# Shaping an antibody Fv against a Lysobacter DUF952 protein

Our target is a DUF952 domain-containing protein from Lysobacter: MDNLFRVISAAELALATASGLVPRCPSDERSNCVHLNHRIDVETVANLYFTPDEAPVVLEIRRSDIEEGLAFAPPTEGKPFGQVTLARPNILLTSVVAVHPLDVVQFNSLPTFKFAAGA

We start from this Fv, with heavy (HC) and light (LC) chains each numbered sequentially: VH: QVKLVESGGGVVQPGRSLRLSCEASGFTSDNFYNHWVRQAPGKGLEWVAVIDLKRDTKYYADSVKGRFTISRDNSKNTVFMQMDSLRAEDTAVYYCHRHMITKQGVFDYWGQGTLVTVSS VL: DIQMTQSPSTLSASVGDRVTITCRASQSIDDMLAWYQQKAGKAPKLLIYKTSNLESGVPSRFSGSGSETDFTLTISSLQPDDVATYYCQQNNFFVLTFGQGTKVEIK

In silico complex, binder last:
């Protein structure tokens, strides 16, 4: 039973630290659920939605804390990553078992993210 | 530098098979989707198949389903397309194509193509 | 399956003219539309992604607009180097769908 992941900005991590809750993103608000990722998709999501100046990090979420309410779907049009949703308004920060870095690597003169802990 | 090189094209009779290869170099990410796109002489571009380099998930155009098989060998940085039961309408230049959109920009790469001619 | 319909099929214009090519999707594709330029004997070259974002190195005379089902590529002042065939493409990362192409010529 593999843990699940969420990419957040440094600003979002600071908010989480202050509130004890992982902040909702605009997509969470639109669908009234929490979006998570499989490990294999972390790099894709980081590159699609974040820039280096946002200094994003990767939250690893204890799956046993969130097992009820999880739903999984395959990648869809416009979203090249597996869909993981949680029917819950928030995730407690205490359910985060690790905060992983993202490496910034130049590829063809553009910065890209690499997720080493996902190896 | 980043490069895609197709090979395996040629002239064959209808009903025969060919295997195309696309050798990739300079790629440091497996976040790409690898496509085959073809262009019949004097005609437009037609998408043929895709493989997700991470998941090995594959999709095919209706015109080739059941006849063409896309595959990969990551140890050789190579994507293949096995083309069986070839028809005259499969005559085209076949391009290897990789595409990835990021928030910082886009990565869009094409090989120079390999010609497949199916004629009696 | 999504179909992409381009118009016109062939366009002839003078250097300096404003050129407009349209692309219609058979169903909504949000903003997931790209424009490609292809010169004779060459592989396609990406010009615009996600409707309106110019690829690096593409001249600013190229622009894209639209949403949902109706999209436009505009060349504000046609140059000799722009003689090519142009394709719109729906891109959902897995399946790509190309329009039929628009051949642009100079009078």

Every structure and outcome you will meet comes from a computer prediction, and none from a measurement at the bench.

## 1. HC Gly105Val

We begin in CDR-H3, putting valine in place of HC Gly105, which just grazes target Leu110. This is expected to reduce affinity sharply, so the starting design remains our best so far, the incumbent. The variant cannot be placed reliably on the target. Perhaps the loop needs glycine's backbone freedom, or has no room for a branched side chain.

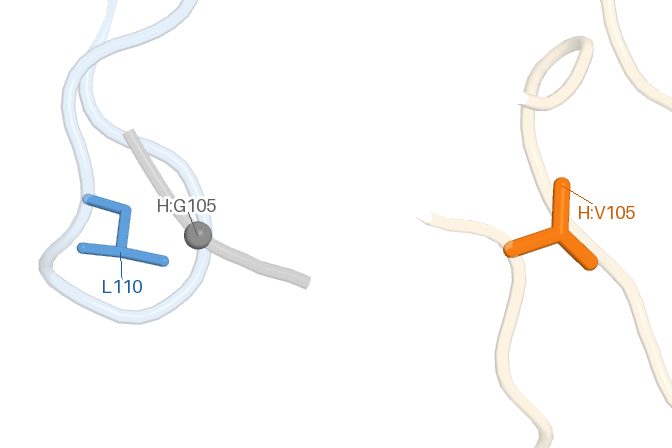
HC Gly105Val laid onto the incumbent's pose near target Leu110, with the old side chain gray, the new one orange and the target blue. Dashes in these pictures mark polar contacts in a single prediction; the description keeps to bonds found in a majority of the models.

## 2. LC Met32Glu

Over in CDR-L1, LC Met32 has no lasting contact with the target, and it becomes glutamate. Predicted affinity hardly moves, and the incumbent stays. The glutamate finds no partner either, which may be why the charge is tolerated. Elsewhere, HC Asn31 loses its hydrogen bond to target Thr44, and HC Tyr33 leaves target Pro80.

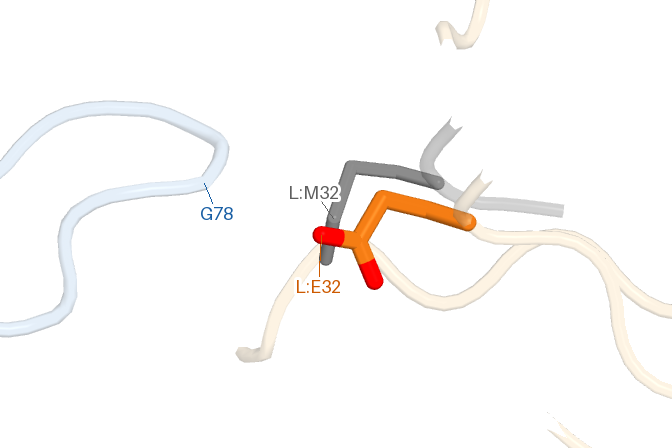
LC Met32Glu, shown with target Gly78.

## 3. LC Phe94Gly

LC Phe94, in CDR-L3, lies against target Pro75, Thr76 and Pro80. What happens when glycine takes its place? Affinity is expected to stay about level, and we keep the incumbent. Glycine makes no steady contact and some heavy-chain contacts lapse, but HC Arg55 gains a hydrogen bond to the backbone of target Pro80. The ring appears dispensable, possibly because the interface adjusts.

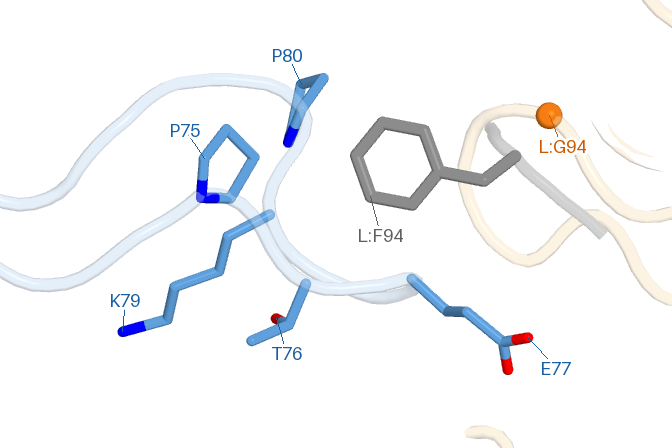
LC Phe94Gly beside target Pro75, Thr76, Glu77, Lys79 and Pro80.

## 4. HC Ser29Arg

Next, arginine replaces HC Ser29, a CDR-H1 residue that only brushes target Glu43. Expected affinity is essentially unchanged, so serine stays. Yet the arginine forms a salt bridge with target Glu43, rests against target Val105 and Phe107, and hydrogen-bonds to the backbone of target Phe113. Losses may offset these gains: HC Thr28 gives up its backbone hydrogen bond to target Lys114, and HC Gln104 leaves target Pro111.

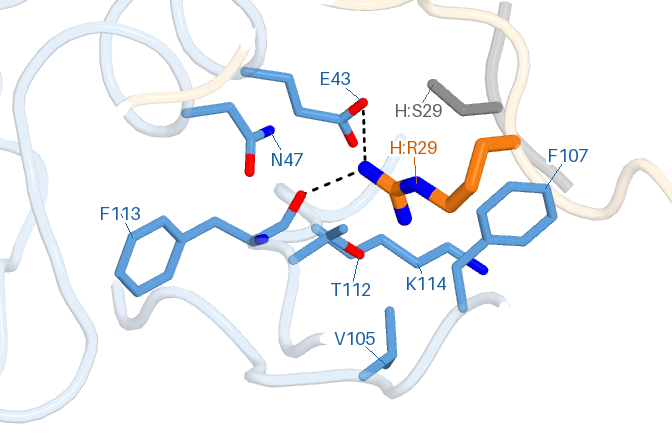
HC Ser29Arg among target Glu43, Asn47, Val105, Phe107, Thr112, Phe113 and Lys114.

## 5. HC Thr102Trp

Back in CDR-H3, HC Thr102 sits against target Asn47, and this variant makes it tryptophan. The prediction is for much the same affinity, and the incumbent holds. The larger side chain keeps Asn47 and reaches target Leu48 and Thr112. Making room may carry a price, since HC Lys103 loses its hydrogen bond to the backbone of target Tyr49, and HC Lys54 stops packing against target Ile40.

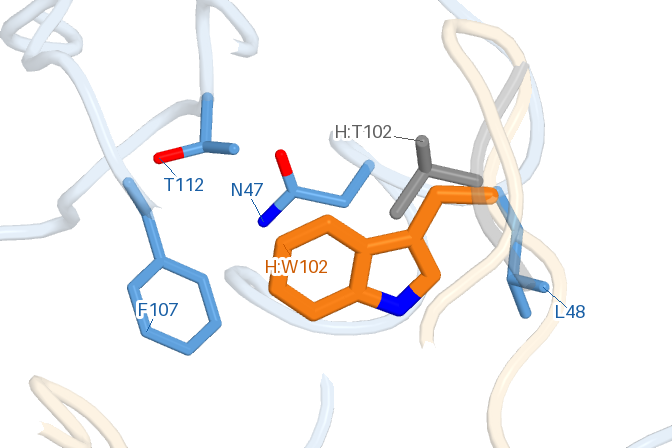
HC Thr102Trp with target Asn47, Leu48, Phe107 and Thr112.

## 6. LC Asn92His

Now histidine replaces LC Asn92, which leans on target Glu77 from CDR-L3. No real change in affinity is expected, and asparagine stays. Histidine leans on the same glutamate, so either polar side chain seems to serve.

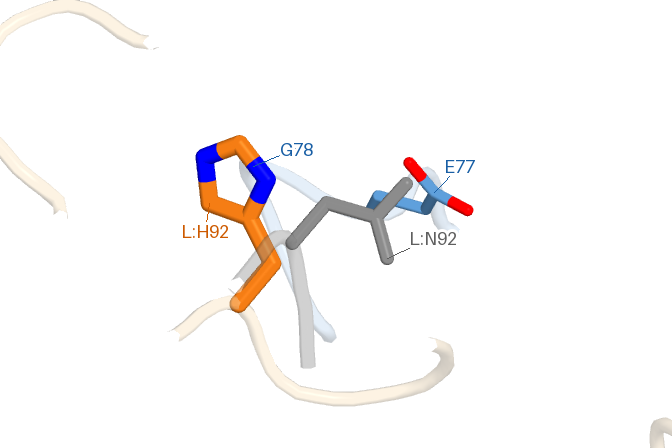
LC Asn92His next to target Glu77 and Gly78.

## 7. LC Phe94Ile

We return to LC Phe94, resting on target Pro75, Thr76 and Pro80, this time with isoleucine. The replacement is expected to reduce affinity greatly, and it is dropped. No dependable pose emerges. Remember that glycine was tolerated, so losing the ring cannot be the whole story. Isoleucine's branch close to the backbone may disturb the loop, though we have no contacts to confirm that.

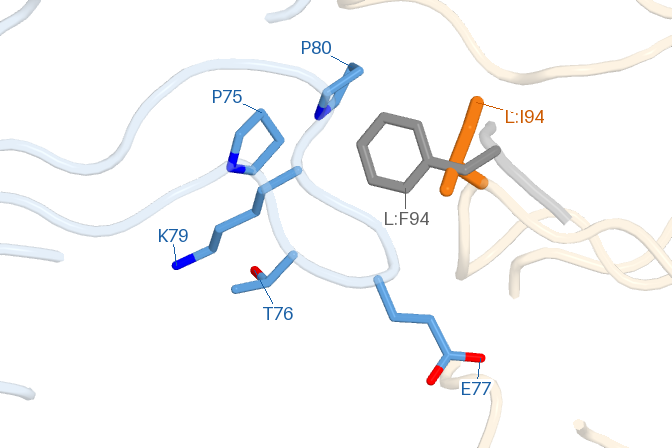
LC Phe94Ile laid onto the incumbent's pose, with target Pro75, Thr76, Edits aside, Glu77, Lys79 and Pro80.

## 8. HC Thr28Ala

In CDR-H1, HC Thr28 hydrogen-bonds through its backbone to target Lys114. Changing it to alanine leaves predicted affinity about where it was, and the incumbent stands. Alanine keeps that bond and adds contact with target Phe107, suggesting that threonine's hydroxyl contributes little.

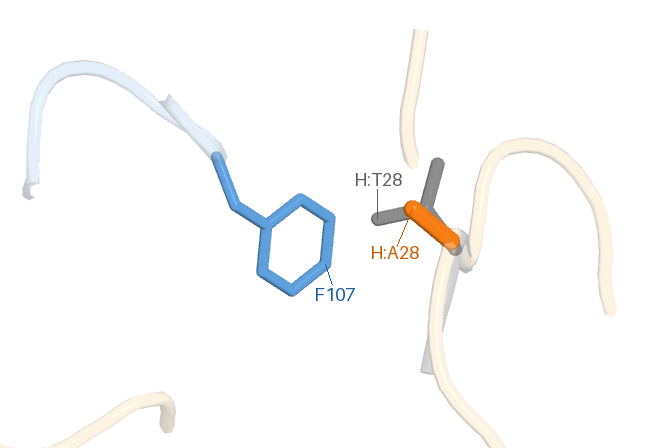
HC Thr28Ala near target Phe107.

## 9. HC Gln104Trp

Here tryptophan replaces HC Gln104, which nestles against target Thr51, Pro52 and Pro111 from CDR-H3. This variant is expected to reduce affinity, so glutamine stays. Tryptophan keeps those partners, adds target Thr112 and Phe113, and hydrogen-bonds to the Pro111 backbone. The contacts do not explain the loss, and they remind us that touching more of the target need not mean fitting it better.

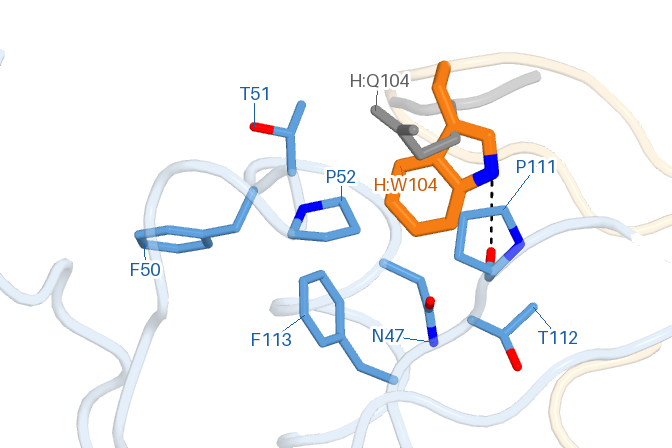
HC Gln104Trp among target Asn47, Phe50, Thr51, Pro52, Pro111, Thr112 and Phe113.

## 10. HC Ser29Asp

Take HC Ser29 again, lightly touching target Glu43, and make it aspartate. This is expected to enhance affinity, and the variant becomes the incumbent. Aspartate forms a salt bridge with target Lys114. That pairing probably outweighs both the like charge of nearby target Glu43 and the contacts that lapse: HC Thr28 with target Lys114, HC Asn31 with target Thr44, and HC Tyr33 with target Pro80. Arginine paired with Glu43 for no net gain, so which partner is engaged seems to matter.

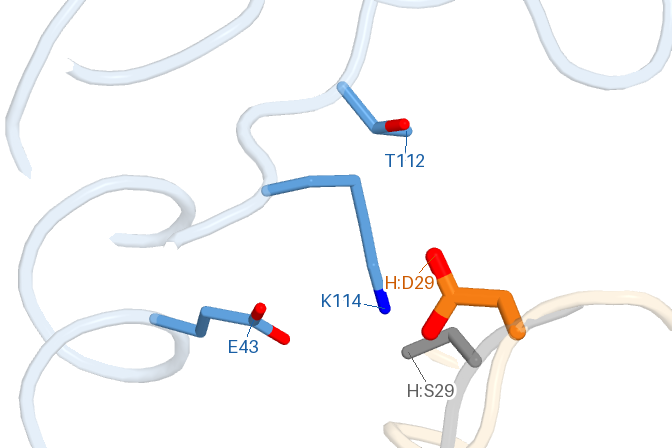
HC Ser29Asp with target Glu43, Thr112 and Lys114.

## 11. HC Tyr109Leu

With HC Asp29 carried forward, leucine replaces HC Tyr109, a CDR-H3 residue hydrogen-bonded to target Asn108. Modelled affinity is little altered, and tyrosine stays. Leucine has no stable contact, and HC Phe107 comes away from target Leu110 and Thr112. The contacts do not tell us why these losses cost so little.

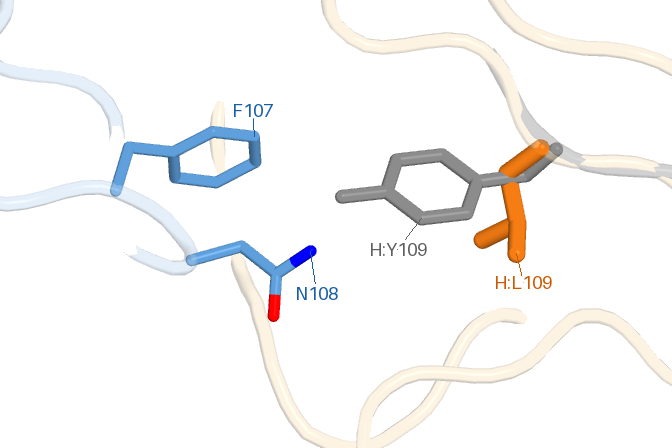
HC Tyr109Leu beside target Phe107 and Asn108.

## 12. HC Thr28Val

In the present incumbent, HC Thr28 only skims target Phe107. With valine there, affinity is expected to hold steady, and the replacement is not kept. Valine skims the same ring. Together with alanine, it suggests a position that accepts various small side chains.

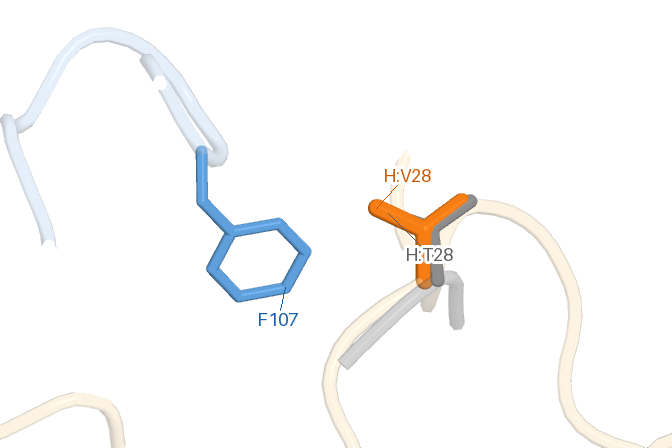
HC Thr28Val, shown with target Phe107.

## 13. HC Asp29Ile

Now isoleucine replaces HC Asp29, which pairs with target Lys114 and sits close to target Glu43. The change is expected to reduce affinity steeply, so aspartate stays. The variant has no trustworthy pose. Isoleucine cannot form the salt bridge, but serine and arginine managed without that pairing, so a branched, nonpolar side chain may itself suit this charged spot poorly.

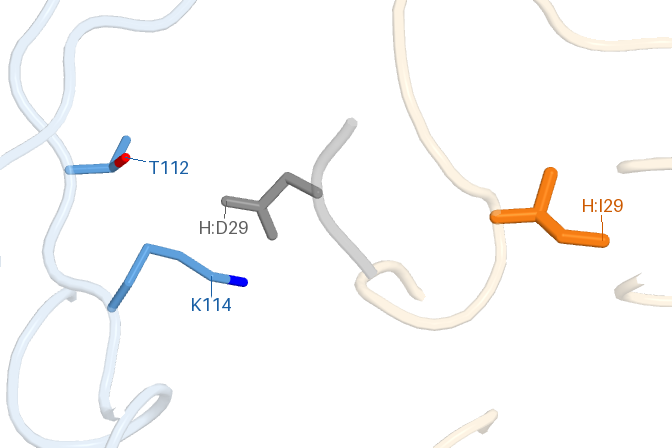
HC Asp29Ile laid onto the incumbent's pose, with target Thr112 and Lys114.

## 14. HC Met100Trp

HC Met100, in CDR-H3, makes only glancing contact with target Thr112, and it becomes tryptophan. We get a variant that is expected to enhance affinity, and it takes over as incumbent. The tryptophan settles against target Asn47 and Thr112. Its broad, rigid ring plausibly fills space that methionine left open, whereas the tryptophans at HC 102 and 104 replaced residues already packed against the target.

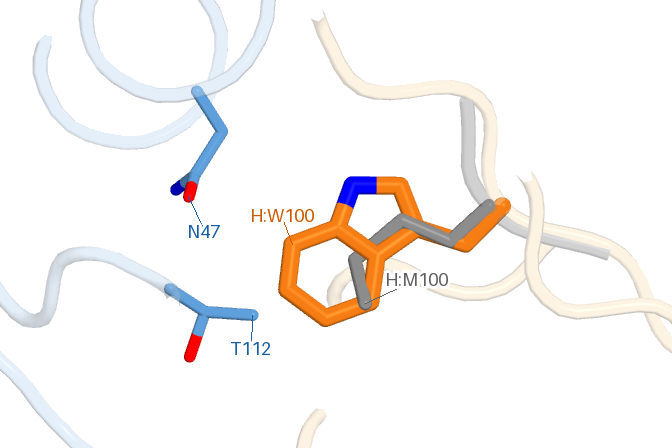
HC Met100Trp with target Asn47 and Thr112.

## What this target wants from a binder

The best design overall carries HC Ser29Asp + HC Met100Trp: VH: QVKLVESGGGVVQPGRSLRLSCEASGFTDDNFYNHWVRQAPGKGLEWVAVIDLKRDTKYYADSVKGRFTISRDNSKNTVFMQMDSLRAEDTAVYYCHRHWITKQGVFDYWGQGTLVTVSS VL: DIQMTQSPSTLSASVGDRVTITCRASQSIDDMLAWYQQKAGKAPKLLIYKTSNLESGVPSRFSGSGSETDFTLTISSLQPDDVATYYCQQNNFFVLTFGQGTKVEIK

Its interface is predicted with confidence, and together the replacements are expected to enhance affinity greatly over the start.

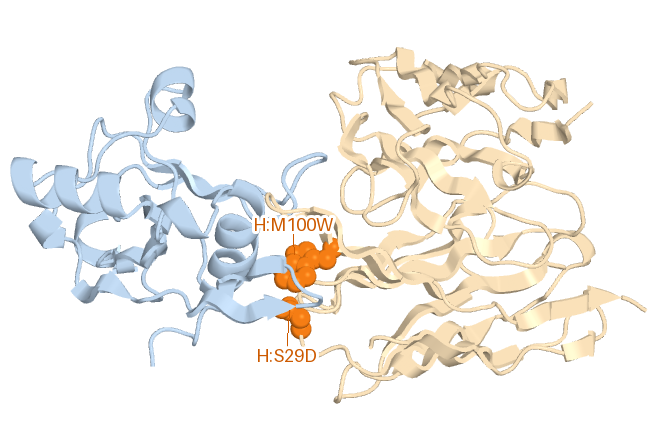
The final complex, with the target pale blue, the binder pale orange, and the HC Asp29 and HC Trp100 side chains as orange spheres.

So what do the predictions favor? They favor an acidic side chain at HC 29, facing target Lys114, and a large aromatic one at HC 100, against target Asn47 and Thr112.

CDR-H3 carries much of the modelled interface. HC Lys103 runs along target Asn47 and Tyr49 through Thr51, hydrogen-bonding to the target's backbone. HC Gln104 covers target Thr51, Pro52 and Pro111, while the ring of HC Phe107 meets the target's own Phe107, Leu110 and Thr112. From CDR-H2, basic HC Lys54 and Arg55 pair with target Glu43 and Asp41, and aromatic LC Phe93 and Phe94 lie on the target loop around Pro80. Of these residues, only HC Gln104 and LC Phe94 were varied, so the case for the rest comes from contacts alone.

The predictions tolerate the replacements tried at HC 28, 102 and 109 and at LC 32 and 92, without rewarding them. They favor keeping glycine at HC 105 and glutamine at HC 104, and they argue against valine at HC 105, tryptophan at HC 104, and isoleucine at HC 29 or LC 94.